# Tuning a minibinder against a Parcubacteria aminopeptidase

The target was a cytosol aminopeptidase domain-containing protein from the Parcubacteria group.

Target sequence: MLTSLSGRTIEVLNTDAEGRIILADGITYAKRFNPQLVVDVATLTGAAMSALGQRCSAIFTEDEKLEHKFRMWGEESGDYVWPLPLWEEYADEVTGTFGDIANVGKTRYGGAITAAKFLHAFAKDLECPWVHIDMAPRMTSIEGEYLAKGAVGAPVRLLLKILERI

Starting binder sequence: MIDVDELSPEQLAAILFRATSGPAAIIRYIVEAAYEFADRNGLARPRVILPSRDLDPDSIKGLVLVFRRRRRRRR

The predicted pose of the binder on its target:
């Protein structure tokens, strides 16, 4: 059991899913800058690649208008993204038994969604829109250690489009 | 938490030297492209937060990008 920067307690049910734990603290930390928009970008789940293949990243946000804008900006920039659901029905997957929240879902299904729902619990504290980008689809090239110029899959062009348009 | 804007020149150089792949490589591109783009166009630079306790690029699996309110719009 860990206590996050927000004060929420986290049940660590899978130690291999530690990246989302510290990423959640990063989201909490961002509030101090009085942001207009918070975007986190992470190579977070293999489930995102299972769902989408390797041609786009998964995005998650509760803001329907912003979801559409990110899809369009992805198309315009060539750093493609596709939304997966962030429905409240998924929140129960990460509800803690003894702590406030668990770092993995109760089932093996929908791992990209449940990881996003975990982060969403912390993003709800923000007073601005939040978008989560799971770029694991773009960064998991297997034999591509020398082909994967890792940074090539990073959504830099999308990030510049965001900076320009917001 | 590591705020890239608060890194010493030595710390920033160490990240840029080692950040050749993965999410940490985004730092290089943000410093080189997004900051220059923002500065050239009178936009606020995004704040880049590294959710990590150290500066090892291989341990950084994600970034939090903080977009601040735009400067007053030109009219």
């Amino acid at each position: 059991m860990l206590t996050s920067l927000s004060g929420r307690t986290i049940e660590v049910l899978n130690t291999d899913a530690e990246g989302r734990i510290i990423l959640a603290d990063g989201i909490t930390y961002a509030k101090r800058f009085n942001p207009q928009l918070v975007v986190d970008v992470a190579t977070l789940t293999g489930a995102a690649m299972s769902a989408l293949g390797q041609r786009c990243s998964a995005i998650f946000t509760e803001d329907e208008k912003l979801e559409h804008k990110f899809r369009m900006w992805g198309e315009e920039s060539g750093d493609y993204v596709w939304p997966l659901p962030l429905w409240e029905e998924y929140a129960d997957e990460v509800t803690g038994t003894f702590g406030d929240i668990a770092n993995v879902g109760k089932t093996r299904y929908g791992g990209a969604i449940t990881a996003a729902k975990f982060l969403h619990a912390f993003a709800k504290d923000l007073e601005c829109p939040w978008v989560h980008i799971d770029m694991a689809p773009r960064m998991t090239s297997i034999e591509g250690e020398y082909l994967a110029k890792g940074a090539v899959g990073a959504p830099v062009r999308l990030l510049l489009k965001i900076l320009e348009r917001i | 938490m590591i705020d890239v804007d608060e890194l010493s020149p030595e710390q920033l150089a160490a990240i840029l030297f080692r950040a050749t792949s993965g999410p940490a490589a985004i730092i290089r591109y943000i410093v080189e492209a997004a900051y220059e783009f923002a500065d050239r166009n009178g936009l606020a630079r995004p704040r880049v937060i590294l959710p990590s306790r150290d500066l090892d690029p291989d341990s950084i699996k994600g970034l939090v990008l903080v977009f601040r309110r735009r400067r007053r719009r030109r009219r």

All structures and effects on binding described here were computed, and none has been tested experimentally.

## 1. Ser21Lys and Pro23Ser

The binder's loop residue Ser21 grazed target Gly150, while Pro23, in its second helix, rested on target Thr43. With both substituted, predicted affinity was essentially unchanged, and the starting design stayed. Lys21 found no steady partner, and Ser23 hydrogen-bonded to Thr43, perhaps an even trade for the lost packing.

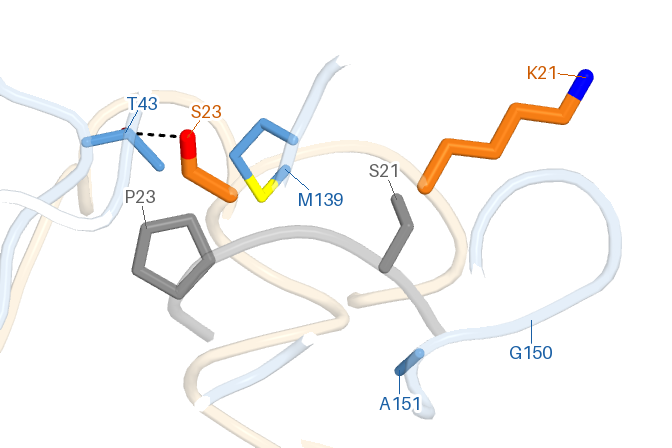
Pro23Ser and Ser21Lys, with old side chains gray, new ones orange, and target Thr43, Met139, Gly150 and Ala151 blue. In every panel, a dashed line is a polar contact in that particular model; the description keeps to bonds found in a majority of the models.

## 2. Ala25Leu and Phe67His

Ala25, in the binder's second helix, had no lasting target contact. Phe67, on its second strand, paired backbones with target Gln36 and Leu37 and nestled among Leu37, Val39, Ile162, Leu163 and Ile166.

The candidate was modelled to grip about as firmly as the starting design and was dropped. Leu25 stayed unengaged. His67 kept the backbone bonds but lost Val39 and Ile162, and binder Tyr29 left target Ala151. The contacts did not explain why this cost so little.

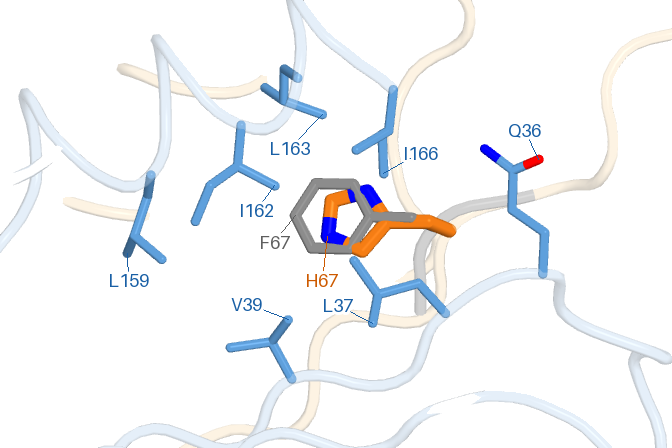
Phe67His among target Leu37, Val39, Ile162, Leu163 and Ile166.

## 3. Lys61Gln and Arg70Phe

Binder Lys61, on the second strand, bonded through its backbone to target Thr43, and Arg70, in the binder's tail, brushed target Gln36 and Ile166. The substitutions were expected to leave binding much as it was and were not kept. Gln61 preserved the bonds, which evidently did not require lysine, and Phe70 made no stable contact.

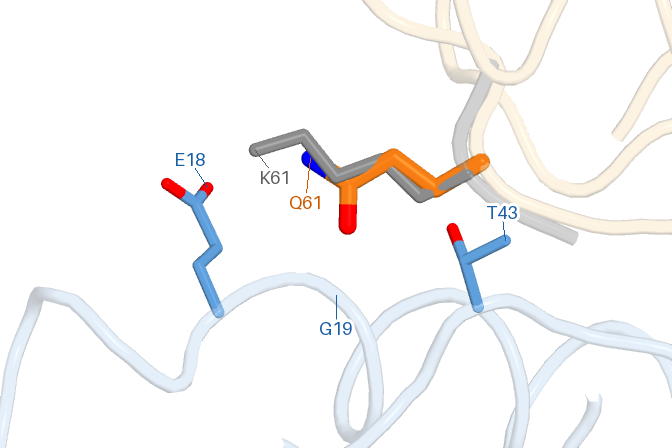
Lys61Gln with target Glu18, Gly19 and Thr43.

## 4. Arg70Met

The same tail arginine, at the fringe of target Gln36 and Ile166, was now replaced alone. With methionine there, computed affinity stayed level, so the starting design remained. Met70 never settled on the target, suggesting that this position contributed little.

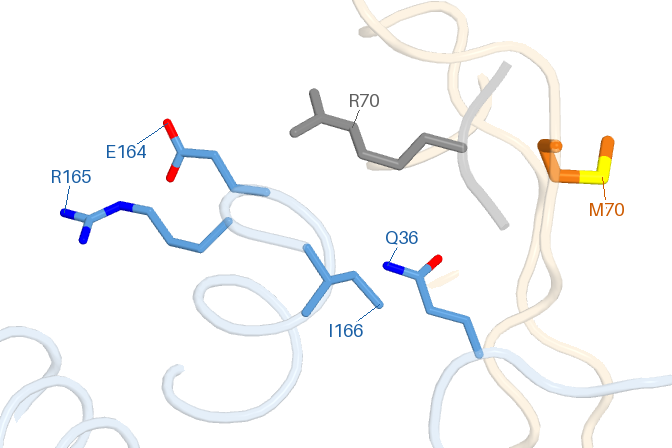
Arg70Met with target Gln36, Glu164, Arg165 and Ile166.

## 5. Ala38Leu and Ile49Ala

Ala38, in the binder's second helix, just reached target Leu163, while Ile49, on its first strand, lay against target Tyr29 and Phe33.

This candidate was predicted to hold the target far less firmly and was discarded. It could not be placed reliably, leaving no new contacts to interpret. Alanine may have removed useful packing against the aromatic rings, or leucine may have crowded the helix, but the effects could not be separated.

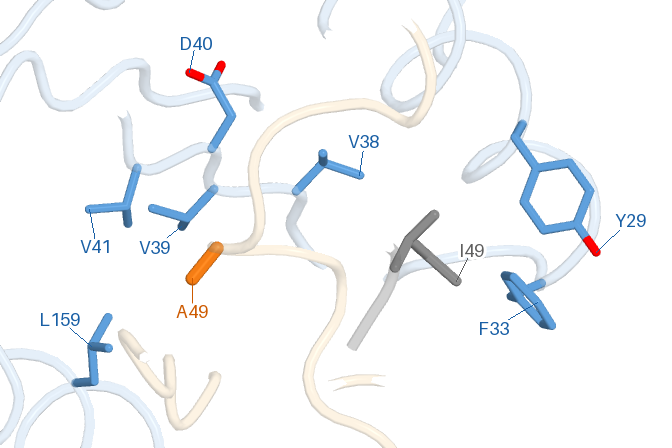
Ile49Ala, laid onto the earlier design's pose, with target residues including Tyr29 and Phe33.

## 6. Ala33Trp and Leu43Phe

Binder Ala33, in the second helix, sat on target Leu160, and binder loop residue Leu43 skimmed target Leu163. The pair was expected to make little difference to binding and was set aside. Trp33 still met Leu160, and Phe43 only grazed Leu163 and Glu164, so the larger rings apparently found little extra surface.

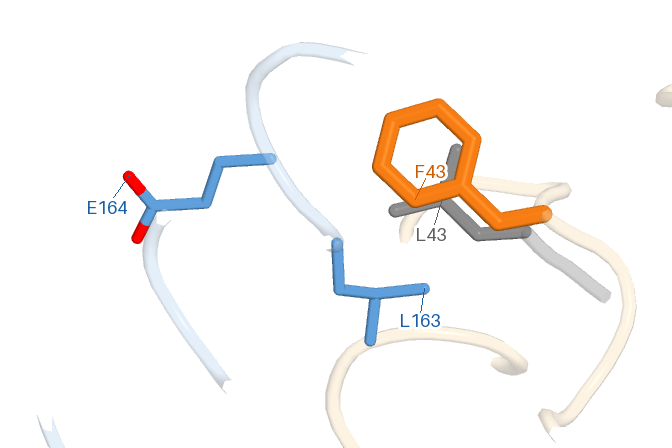
Leu43Phe with target Leu163 and Glu164.

## 7. Ser21Ile

Binder Ser21 had only a glancing contact from its loop to target Gly150. Once isoleucine was in place, predicted affinity hardly moved, and serine stayed. Like lysine earlier, Ile21 failed to engage. Contacts from binder Met1 to target Ile22 and binder Tyr29 to target Ala151 vanished, suggesting that both were dispensable.

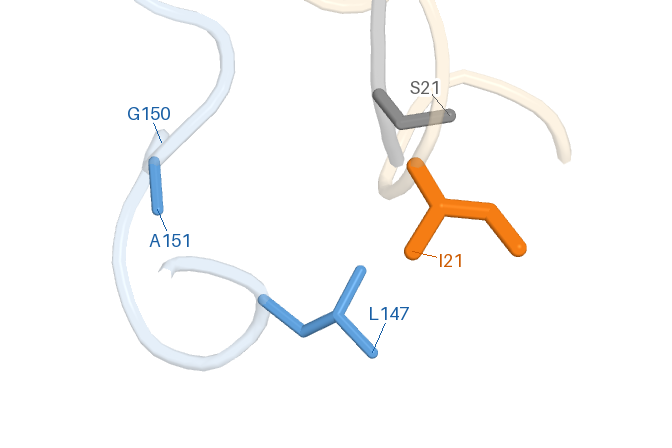
Ser21Ile with target Leu147, Gly150 and Ala151.

## 8. Leu63Val

Leu63, on the binder's second strand, paired its backbone with target Val41. The substitution gave a firmer modelled grip, making this the best design so far. Val63 kept the hydrogen bonding and also packed against Val41. Beta-branched residues suit strands, so valine plausibly both steadied the pairing and fitted its neighbour better.

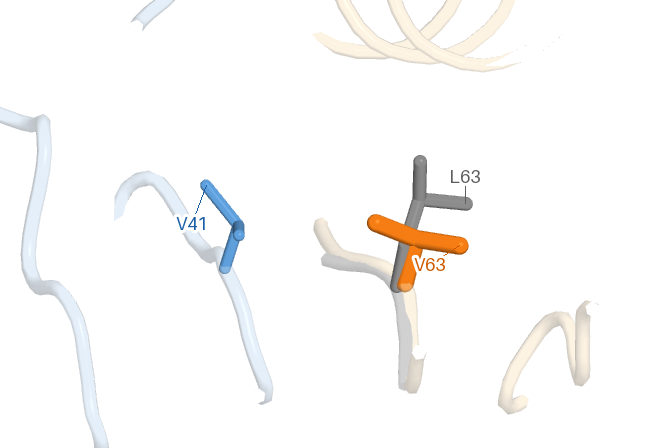
Leu63Val with target Val41.

## 9. Pro51Ile and Arg68Phe

Pro51, on the binder's first strand, contacted Ile22 and Leu23 of a target helix. Arg68, just past its second strand, lightly touched target Phe33 and Gln36. The substitutions were expected to improve binding, and both joined Val63 in the best design so far.

Ile51 kept proline's partners, and Phe68 settled against Phe33, which binder Ile49 gave up. Binder Asp3 gained packing and a hydrogen bond with target Tyr29, and binder Ile27 reached target Met135. A more regular strand, aromatic packing, or both could have been responsible.

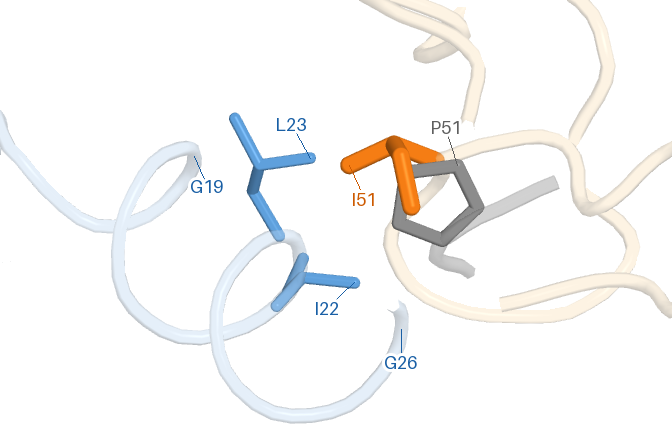
Pro51Ile with target Gly19, Ile22, Leu23 and Gly26.

## 10. Ala34Leu and Val66Gln

Ala34, in the binder's second helix, scarcely reached target Leu160 and Leu163, while Val66, on its second strand, fitted against target Ala30 and Pro35. With both substitutions, predicted affinity fell far below that of the best design so far, and the candidate was rejected.

The binder shifted, leaving Gln66 against target Leu160 and Leu34 without a steady partner. Its helix lost contacts with target Met135 and Met139, although its Arg53 reached target Ile22. A polar amide may have been unwelcome in valine's nonpolar site, but this candidate alone could not establish that.

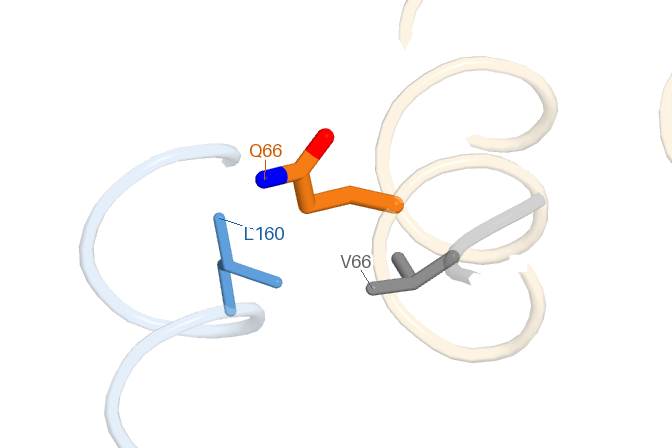
Val66Gln with target Leu160, the old binder laid onto the new pose.

## 11. Lys61Pro and Val66Met

On the binder's second strand, Lys61 made backbone bonds to target Thr43, and Val66 touched target Ala30 and Pro35. The resulting binder was computed to grip less firmly than the best design so far and was dropped.

Pro61 retained the bonds, and Met66 added target Phe33 to valine's partners. Binder Phe68 gained Pro35, while binder Ile49 lost Ala30. Methionine may have crowded its neighbours, or proline may have strained the strand; neither was tested alone.

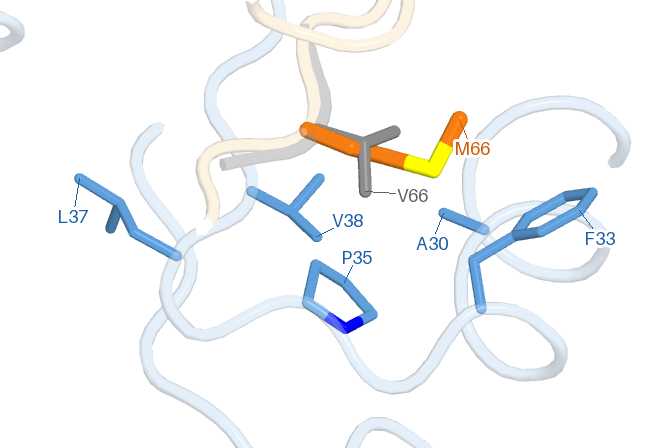
Val66Met with target Ala30, Phe33, Pro35, Leu37 and Val38.

## 12. Ile49Val

Ile49, on the binder's first strand, now rested on target Tyr29 and Ala30. Shortening it was expected to leave binding about the same, so isoleucine stayed. Val49 kept only target Tyr29. The binder's own Tyr29 reached target Gly150, and its Arg69 exchanged packing against target Gln36 for a backbone hydrogen bond. Valine apparently supplied enough hydrophobic surface.

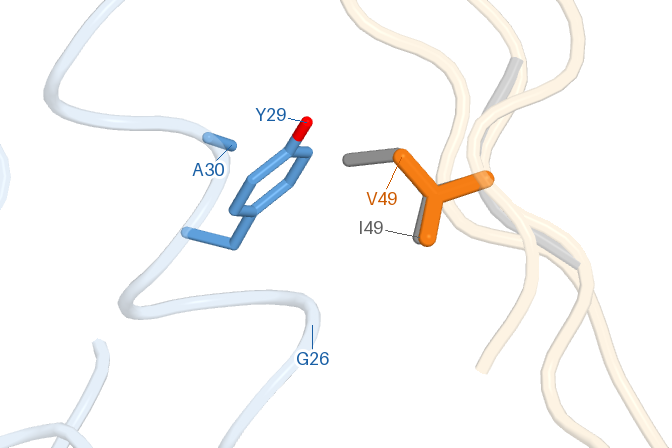
Ile49Val with target Gly26, Tyr29 and Ala30.

## 13. Ala19Met and Ala34Leu

Binder loop residue Ala19 had no regular target partner, and helical Ala34 only brushed target Leu160 and Leu163. Once both were replaced, predicted affinity was higher, and the candidate became the best design so far.

Met19 remained unengaged, whereas Leu34 lay against Leu159, Leu160 and Leu163 of a target helix. Covering that hydrophobic patch was the likelier cause, though Leu34 was not isolated. Its presence here also pointed to Val66Gln, alone or in combination, as the trouble in candidate 10.

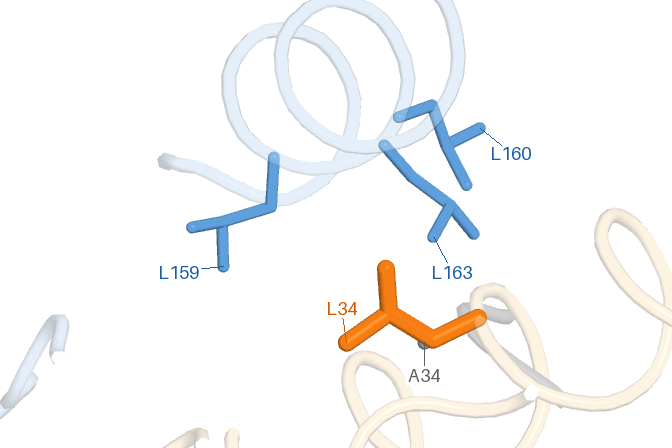
Ala34Leu with target Leu159, Leu160 and Leu163.

## 14. Ile49Leu

Binder Ile49 still reached from the first strand to target Tyr29 and Ala30. Leucine gave a modelled grip about as firm as the best design so far and was not adopted. It touched target Gly26 and Tyr29, while binder Met1 lost target Asp25. As with valine, the exact aliphatic shape seemed unimportant.

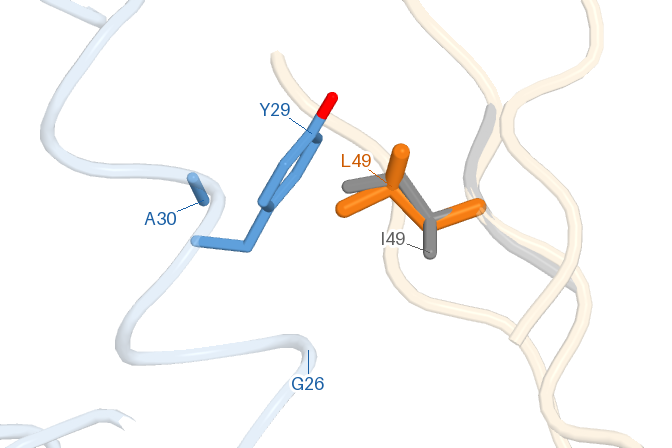
Ile49Leu with target Gly26, Tyr29 and Ala30.

## 15. Phe67Tyr

The ring of binder Phe67 extended from the second strand among target Leu37, Val39, Ile162, Leu163 and Ile166. Adding a hydroxyl was expected to leave binding essentially as it was, and phenylalanine stayed. Tyr67 kept the packing and backbone pairing and added a hydrogen bond to the backbone of target Leu159. That bond may merely have repaid the cost of stripping water from the hydroxyl.

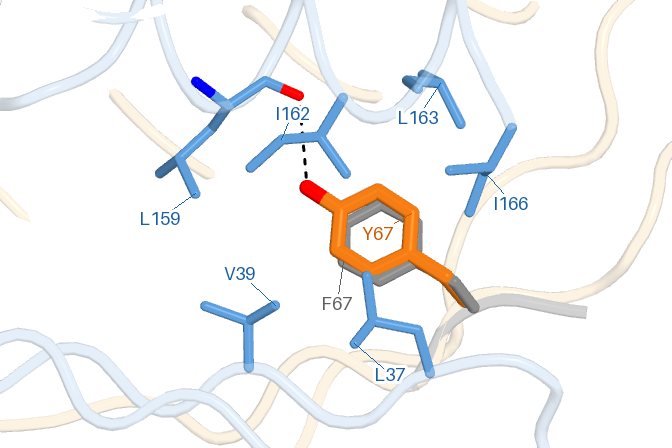
Phe67Tyr with target Leu37, Val39, Leu159, Ile162, Leu163 and Ile166.

## What this target wants from a binder

The best design overall was candidate 13, carrying Ala19Met, Ala34Leu, Pro51Ile, Leu63Val and Arg68Phe. It was predicted to bind far better than the start, with a confidently modelled interface.

Final binder sequence: MIDVDELSPEQLAAILFRMTSGPAAIIRYIVEALYEFADRNGLARPRVILISRDLDPDSIKGVVLVFFRRRRRRR

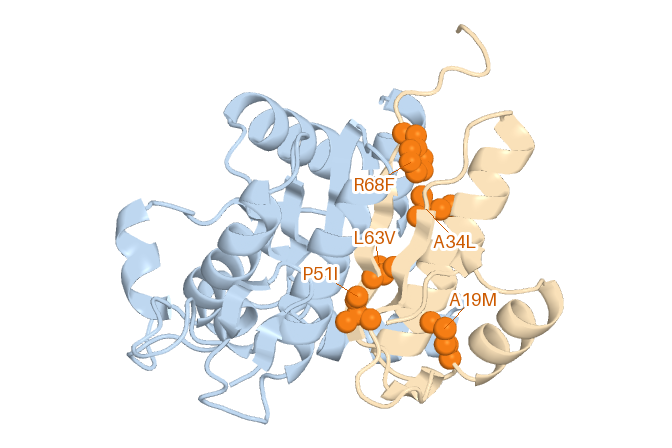
The whole final complex, with the target pale blue, the binder pale orange and side chains that differ from the start as orange spheres.

The predictions favored a strand whose backbone, at binder positions 61, 63, 65 and 67, paired with target Thr43, Val41, Val39, Leu37 and Gln36. Valine suited position 63, and position 67 accepted each aromatic ring tried. Alongside, they favored a hydrophobic helix face, with binder Ile26 and Ile27 on target Met135, and binder Leu34 on target Leu159, Leu160 and Leu163.

Against the target helix running through Ile22 and Phe33, the preferred binder combined Ile51 and Phe68 with a compact Val66 and isoleucine, valine or leucine at 49. The predictions argued against pairing Ala38Leu with Ile49Ala, and against glutamine or methionine at 66 or proline at 61, although each was tried only with another substitution. Larger side chains at binder positions 21, 25, 33 and 43, or hydrophobic ones at 70, brought no predicted gain.